Interviewer: This site sets an awkward chemical problem. Greasy side chains (L18, L20, I23, V46) sit among small polar ones (S17, Q21, S24), with positive R13, K14 and R22 on one side and negative E48 and E51 on another. A binder has to satisfy all of them at once. The target is a CII family transcriptional regulator from Burkholderiales, perhaps only one domain of it.

Target sequence: MTAVSATVAERSRKAQSLALQRISATGQNTIADEIGLSAATVSRWVGEDLERACQVLSAAGLKLVPAEMQCFPPRKVAILMELARDHLNQLETVEQLQWE

The binder is a nanobody, numbered sequentially along its chain.

Starting nanobody: QVQLVESGGGLVQAGGSLRLSCAASESIEGFSLLGWFRQAPGPEREFVATIITSNGVTYYRNSVKGRFTISRDNAKNTVYLQMNNMKPEDTAVYYCAADDTDGSYWGGGYDYWGQGTQVTVSS

Predicted starting complex, target first:
Amino acid sequence: MTAVSATVAERSRKAQSLALQRISATGQNTIADEIGLSAATVSRWVGEDLERACQVLSAAGLKLVPAEMQCFPPRKVAILMELARDHLNQLETVEQLQWE
Amino acid sequence: QVQLVESGGGLVQAGGSLRLSCAASESIEGFSLLGWFRQAPGPEREFVATIITSNGVTYYRNSVKGRFTISRDNAKNTVYLQMNNMKPEDTAVYYCAADDTDGSYWGGGYDYWGQGTQVTVSS
Repeated sequence: MTAVSATVAERSRKAQSLALQRISATGQNTIADEIGLSAATVSRWVGEDLERACQVLSAAGLKLVPAEMQCFPPRKVAILMELARDHLNQLETVEQLQWE
Repeated sequence: QVQLVESGGGLVQAGGSLRLSCAASESIEGFSLLGWFRQAPGPEREFVATIITSNGVTYYRNSVKGRFTISRDNAKNTVYLQMNNMKPEDTAVYYCAADDTDGSYWGGGYDYWGQGTQVTVSS
């Protein structure tokens, strides 16, 4: 696992890799049909425009994630982690009392 | 630890051909993508070509389509870039790259890189 902070270039390449894998799995013809374009138009976009689009979006502070992924702001993650920690501490305390 | 080692770079006249090789220290069937990037003098590496290992689908930067071909030999753990009809603008350090995720967000992004091989196309 890479421990370095994401840069615009790294974020862009991650987005491109994800896009290429998902476009390949779905199929260019299927994508073209769904968005009302020819397969040739989709293929040209992938070869001409995808890299630049990923760069622009990454430079704008955005990242690409699969549609099924839920994303939370870091503050909300910190809150959820604090609540989970409190819950685990309470469970250990209850178990200790209940064993008597 | 995965290692990727490029070879086959050099000096070529415009219109000439070169074939780059990238030998992997592990089976390339374990990667989801194998690909090539290049960096001319300037700030960023740019995408050149990739092959999806599960289905063999290839993608190319449009400026190299019809001139460059990515291929692989699983038995030799090697990915190739055949570069034909080369132009001065193809001059760059070429990097082999690999991604071992299956489209998940948690890894990926061409995490494995070679050290690069210089390709110079004289006009």

How are the edits judged?

Designer: By computation alone: a structure prediction model supplies the poses and ranks the interfaces, and nothing here is measured at the bench. Whether any of these designs really binds is unknown.

Interviewer: The first step is a single CDR3 edit, G109N. What happens?

Designer: The variant scores far below the starting design in silico, so the start remains the baseline. G109 lies lightly against the target's R13, K14 and S17. With asparagine the model offers no pose it trusts, so there are no new contacts to read. Glycine has no side chain, and the added bulk may be what this close spot cannot take.

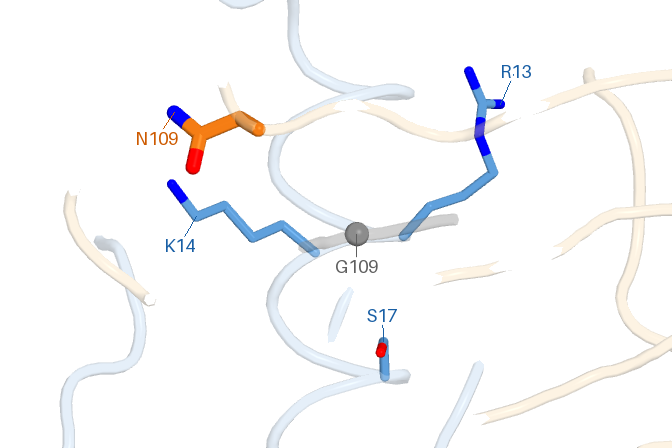
G109N beside the target's R13, K14 and S17, with the old side chain in gray, the new one in orange and the target's residues in blue. Throughout, dashed lines are the polar contacts of just the one model drawn; some don't hold up in repeat predictions, and the text doesn't count them.

Interviewer: Next is Y59F in CDR2, which removes only a hydroxyl.

Designer: The modelled interaction gets stronger, and F59 joins the baseline. Y59 rests on the target's L20, S24 and V46 and hydrogen-bonds to the backbone of S24. F59 gives up that bond but keeps the three neighbors and adds I23. A plain aromatic ring probably suits this mostly greasy pocket better.

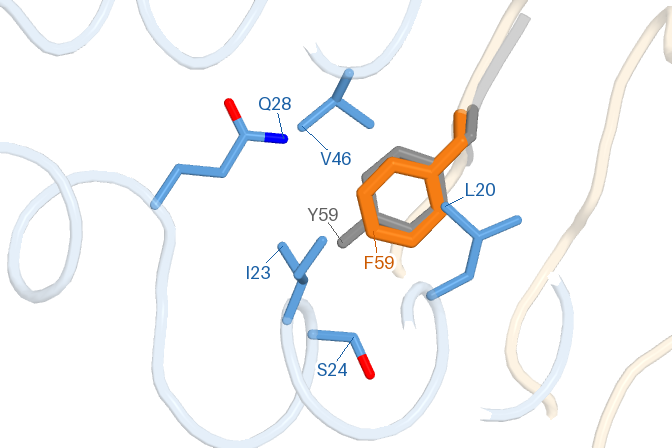
Y59F among the target's L20, I23, S24 and V46.

Interviewer: Then four edits together: S32D+L33G in CDR1 and V57T+F59A in CDR2.

Designer: This one is predicted to bind far worse, and the baseline stands. Before the edits, S32 hydrogen-bonds to the target's Q21, L33 touches S17 and Q21, V57 meets S24, and F59 fills the pocket. Afterwards no reliable pose remains. L33G and F59A both strip away greasy surface, a likely contributor, but the bundle cannot say which edit matters most.

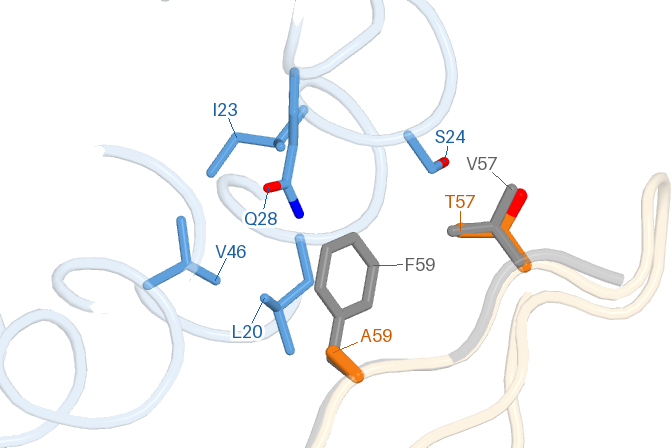
F59A and V57T, laid onto the earlier pose, near the target's L20, I23, S24 and V46.

Interviewer: What about F59L+Y105A, one edit in CDR2 and one in CDR3?

Designer: It underperforms the baseline by a wide margin in silico and is dropped. Y105 hydrogen-bonds to the target's K63 and covers K63, V65, P66 and M69, while F59 holds the pocket around L20. The variant's pose is too uncertain to interpret. Both edits remove an aromatic ring, so lost contact area is a fair inference, though the two are not separated.

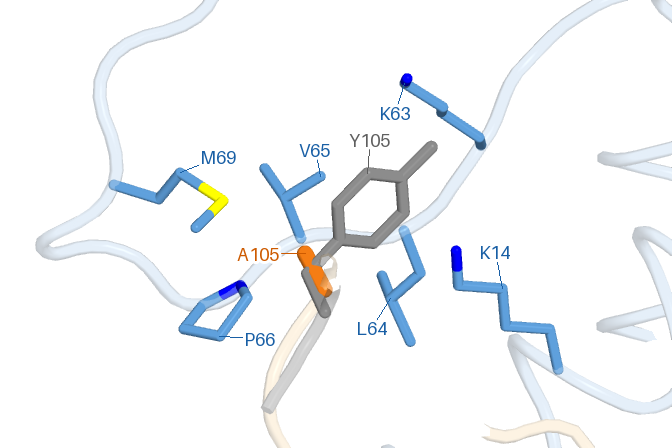
Y105A near the target's K63, V65, P66 and M69.

Interviewer: L33Q+V57Y pairs a polar swap in CDR1 with a larger side chain in CDR2.

Designer: Affinity is expected to improve, and both edits enter the baseline. L33 only rests against the target's S17 and Q21; Q33 makes two hydrogen bonds at S17, one of them to its backbone. Y57 touches S24, just as V57 does. A polar side chain plausibly suits polar S17, but the pair shares the credit for now. The gain comes despite lost contacts elsewhere, including S32's bond to Q21.

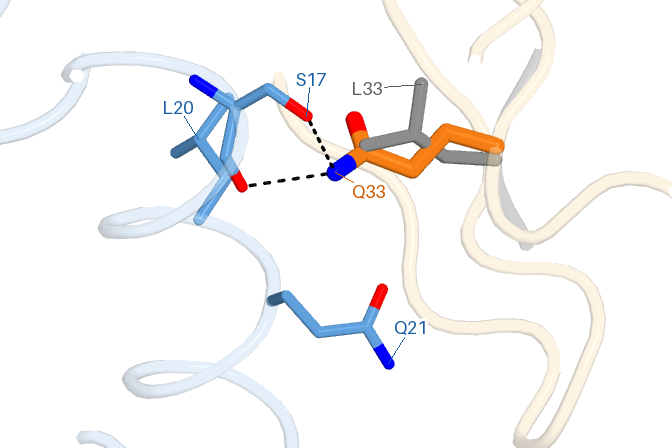
L33Q beside the target's S17, L20 and Q21.

Interviewer: Now S32G+F59R+D99Y+G109K, spread over all three CDRs.

Designer: The modelled interaction becomes far weaker, so nothing carries forward. In the baseline F59 sits among L20, I23, S24 and V46, and D99 hydrogen-bonds to S17; the variant has no dependable pose. Putting a positive charge into a greasy pocket is a likely problem, but three other edits come with it.

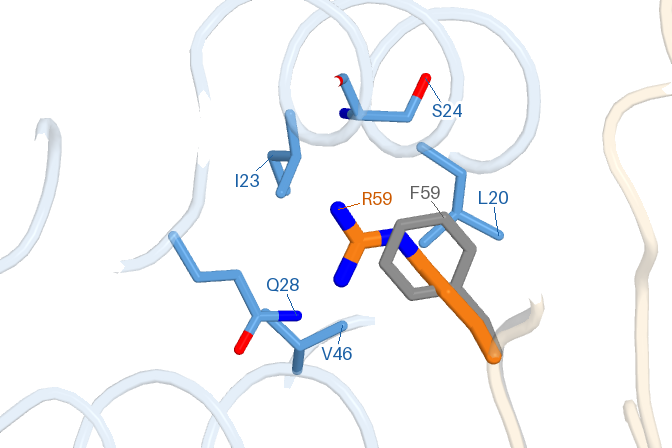
F59R, laid onto the earlier pose, among the target's L20, I23, S24 and V46.

Interviewer: S54G in CDR2 with G107E+G108Q+Y110D in CDR3?

Designer: Far below the baseline again, by prediction, and set aside. Y110 lies against the target's S17, G107 and G108 graze K14, and S54 grazes Q21. None of the replacements can be placed with confidence. Two glycines gain side chains while an aromatic ring is lost, and the prediction does not show which change does the harm.

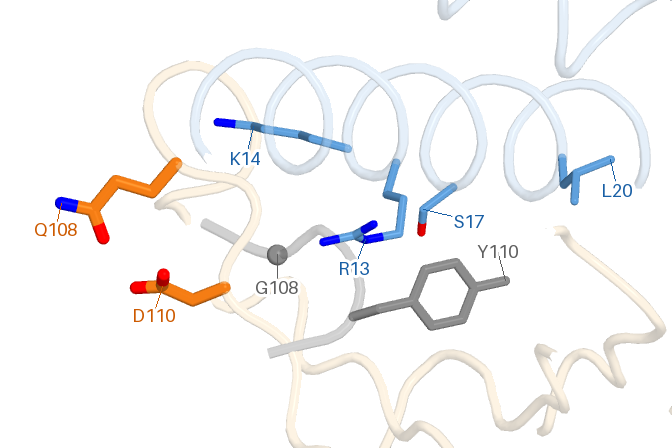
Y110D and G108Q, laid onto the earlier pose, near the target's R13, K14 and S17.

Interviewer: I52D+N55Y changes two CDR2 positions.

Designer: Predicted binding is much worse, and the baseline holds. I52 is in contact with the target's Q21, and N55 hydrogen-bonds to S24. The model loses its grip on the pose once both change. Swapping a greasy side chain for a charged one at 52 may be costly, though N55Y could contribute as much.

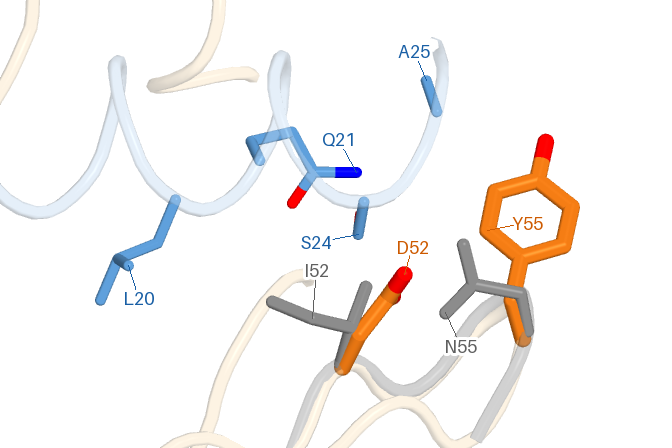
I52D and N55Y, laid onto the earlier pose, near the target's Q21 and S24.

Interviewer: S32D+D102E puts a new acid in CDR1 and lengthens one in CDR3.

Designer: In silico it falls far short of the baseline and is not kept. S32 merely brushes the target's Q21 at this stage, and D102 has no lasting contact. With so little at stake in the old contacts and no trusted new pose, the contacts do not explain the size of the drop.

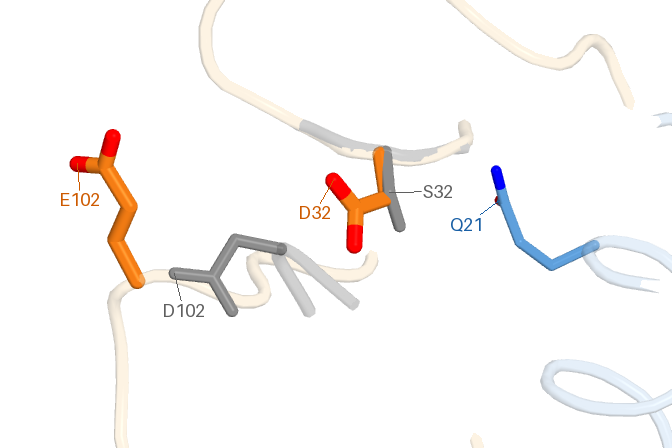
S32D and D102E, laid onto the earlier pose, with the target's Q21.

Interviewer: N55L in CDR2, with D99T+Y105Q+G107W in CDR3?

Designer: The variant is predicted to bind worse, though not drastically, and the baseline stays. L55 and T99 lose the hydrogen bonds that N55 and D99 make to S24 and S17. Y105's light contacts give way to a backbone hydrogen bond from Q105 to R22, while W107 gains M69. The new greasy contact apparently does not repay the lost polar ones.

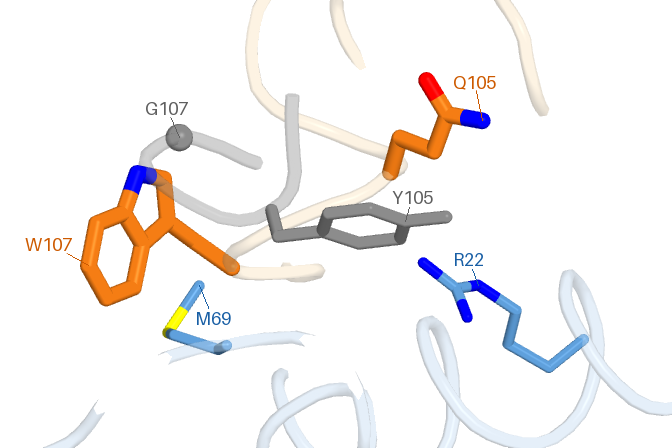
Y105Q and G107W near the target's R22 and M69.

Interviewer: Y105W+G108E keeps an aromatic at 105 and adds an acid next to the tip of CDR3.

Designer: It scores below the baseline, so Y105 and G108 stay. Oddly, the contacts look fuller: W105 covers the target's V65, P66 and M69, S32 regains its bond to Q21, and N62 bonds to E48. E108 hovers near both K14 and E10. The contacts do not account for the loss.

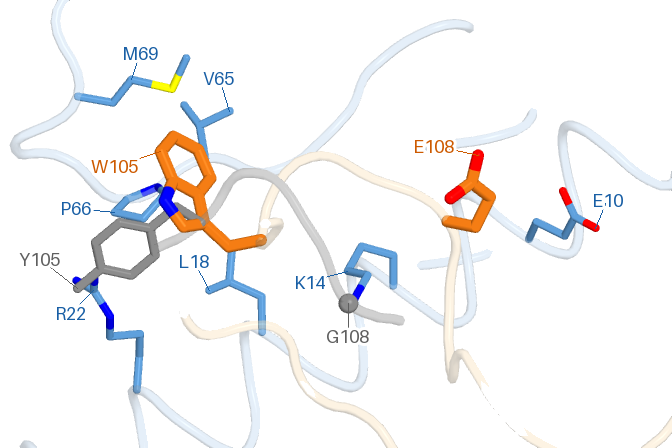
Y105W and G108E near the target's E10, K14, V65, P66 and M69.

Interviewer: S32D on its own?

Designer: Affinity is expected to drop sharply, and S32 remains in the baseline. Serine only grazes the target's Q21, and the aspartate version yields no pose worth reading. An added negative charge is the obvious difference, but its effect cannot be traced to a contact.

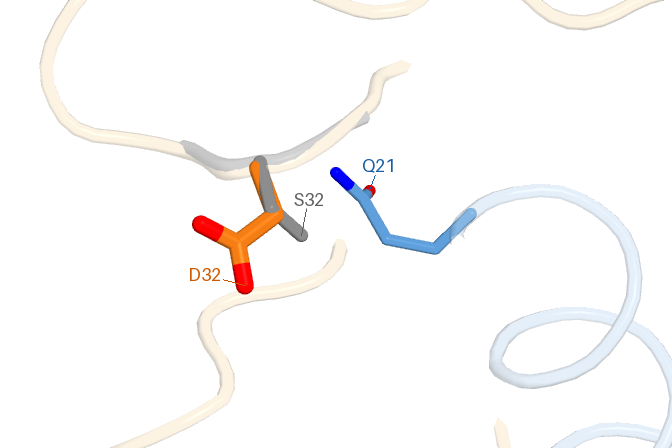
S32D, laid onto the earlier pose, beside the target's Q21.

Interviewer: S32Y+Q33N in CDR1, with D99Q+Y110H in CDR3?

Designer: Much weaker by prediction, and rejected. This time the contacts are readable. Y32 leans on the target's Q21 and Q99 keeps the bond to S17, but the shorter N33 makes one hydrogen bond to S17 where Q33 makes two. H110 loses S17, and W106 loses M69. Those losses together plausibly outweigh the gains.

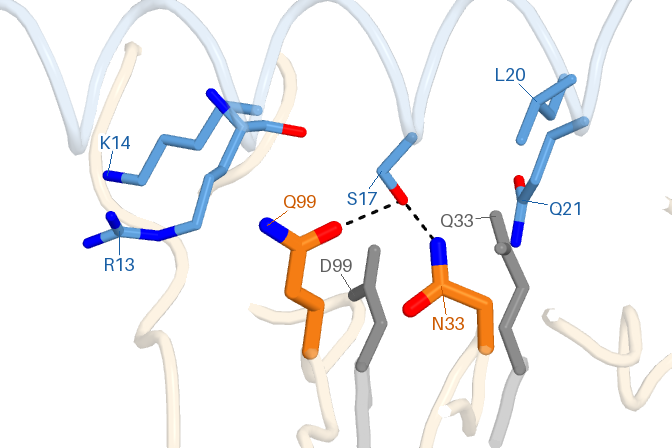
Q33N and D99Q near the target's S17 and Q21.

Interviewer: S32M+I52V+G107T+G109K touches each CDR.

Designer: The baseline outperforms it by a large margin in silico. I52 contacts Q21, while S32, G107 and G109 have only light contacts with Q21, K14 and S17. No confident arrangement emerges for the variant. Lysine at 109 would bring a positive charge close to K14, one possible reason among four edits.

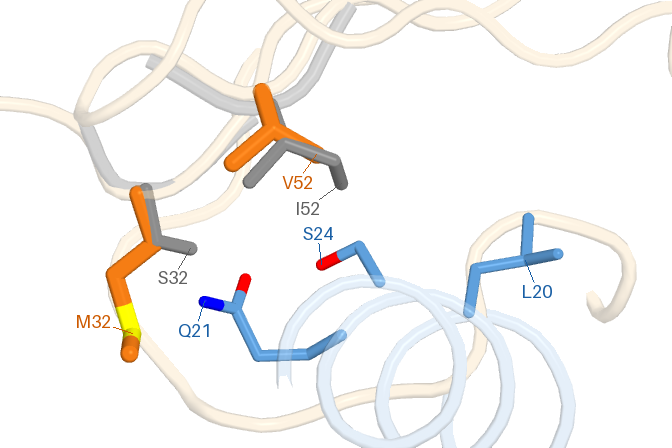
I52V and S32M, laid onto the earlier pose, near the target's Q21 and S24.

Interviewer: S32D+D102E returns, now joined by D99L+Y110E in CDR3.

Designer: This combination is predicted to bind better, and all four edits enter the baseline. D32 now rests against the target's Q21, and E102 forms a salt bridge with R22, where D102 touches nothing steadily. L99 gives up D99's bond to S17, and E110 gives up Y110's contact there. The opposite charges of E102 and R22 are a plausible source of the gain. Since S32D+D102E does badly without the other two, the benefit seems to depend on the combination.

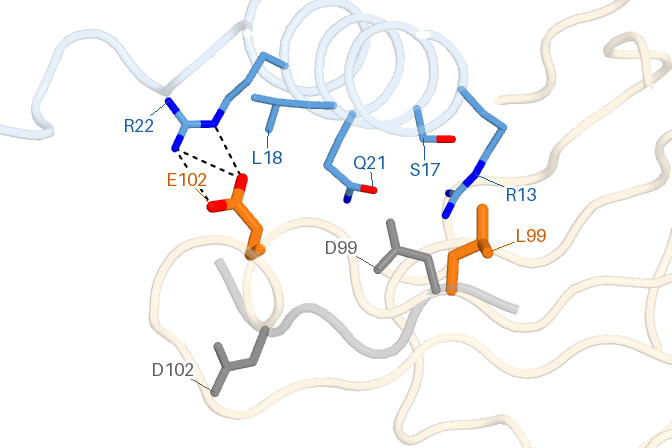
D102E and D99L near the target's R13, S17 and R22.

Interviewer: Finally Y57V, restoring the original CDR2 residue.

Designer: The predicted interaction is essentially unchanged, so Y57 stays. Either side chain touches the target's S24. That suggests L33Q carries most of the gain it shares with V57Y, although the background has changed since.

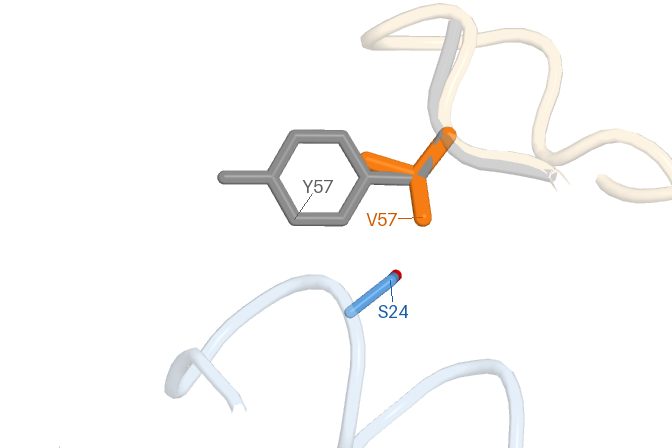
Y57V beside the target's S24.

Interviewer: So which design comes out on top?

Designer: The baseline with Y59F, L33Q+V57Y and S32D+D99L+D102E+Y110E. It is predicted to bind far better than the start, with moderate confidence in the modelled interface.

Final nanobody: QVQLVESGGGLVQAGGSLRLSCAASESIEGFDQLGWFRQAPGPEREFVATIITSNGYTFYRNSVKGRFTISRDNAKNTVYLQMNNMKPEDTAVYYCAALDTEGSYWGGGEDYWGQGTQVTVSS

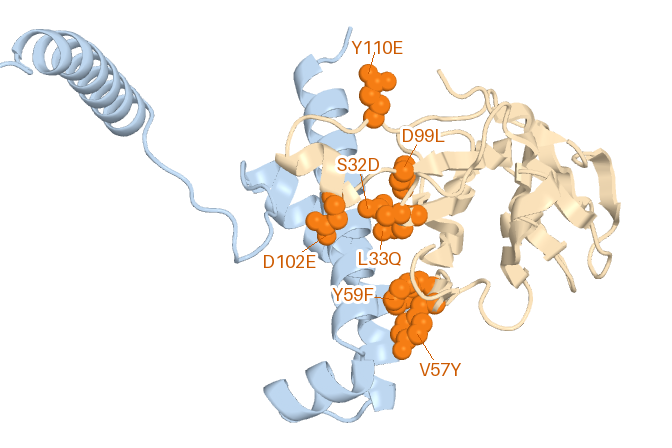
The whole final complex, target in pale blue and nanobody in pale orange, with side chains that differ from the start as orange spheres.

Interviewer: What does this target want from a binder?

Designer: The predictions favor a flat aromatic at 59, against L20, I23 and V46: phenylalanine beats tyrosine, and alanine, leucine and arginine appear only in losing bundles. At 33 they favor a polar side chain long enough to reach S17, with glutamine ahead of leucine. Position 105 favors tyrosine over L18, V65, P66 and M69; alanine, glutamine and tryptophan all sit in weaker variants, never alone. I52 is best left greasy, and 57 tolerates valine or tyrosine.

Charge needs context. E102 facing R22 looks useful, but D32 is predicted to hurt alone and to be accepted only alongside D99L and Y110E. In the framework, R61 pairs with E51, and D111 in CDR3 pairs with R13; both are worth keeping. Avoid side chains at G109: asparagine fails there alone, and lysine only in company. Changes at G107 and G108 also look risky, though no step isolates them.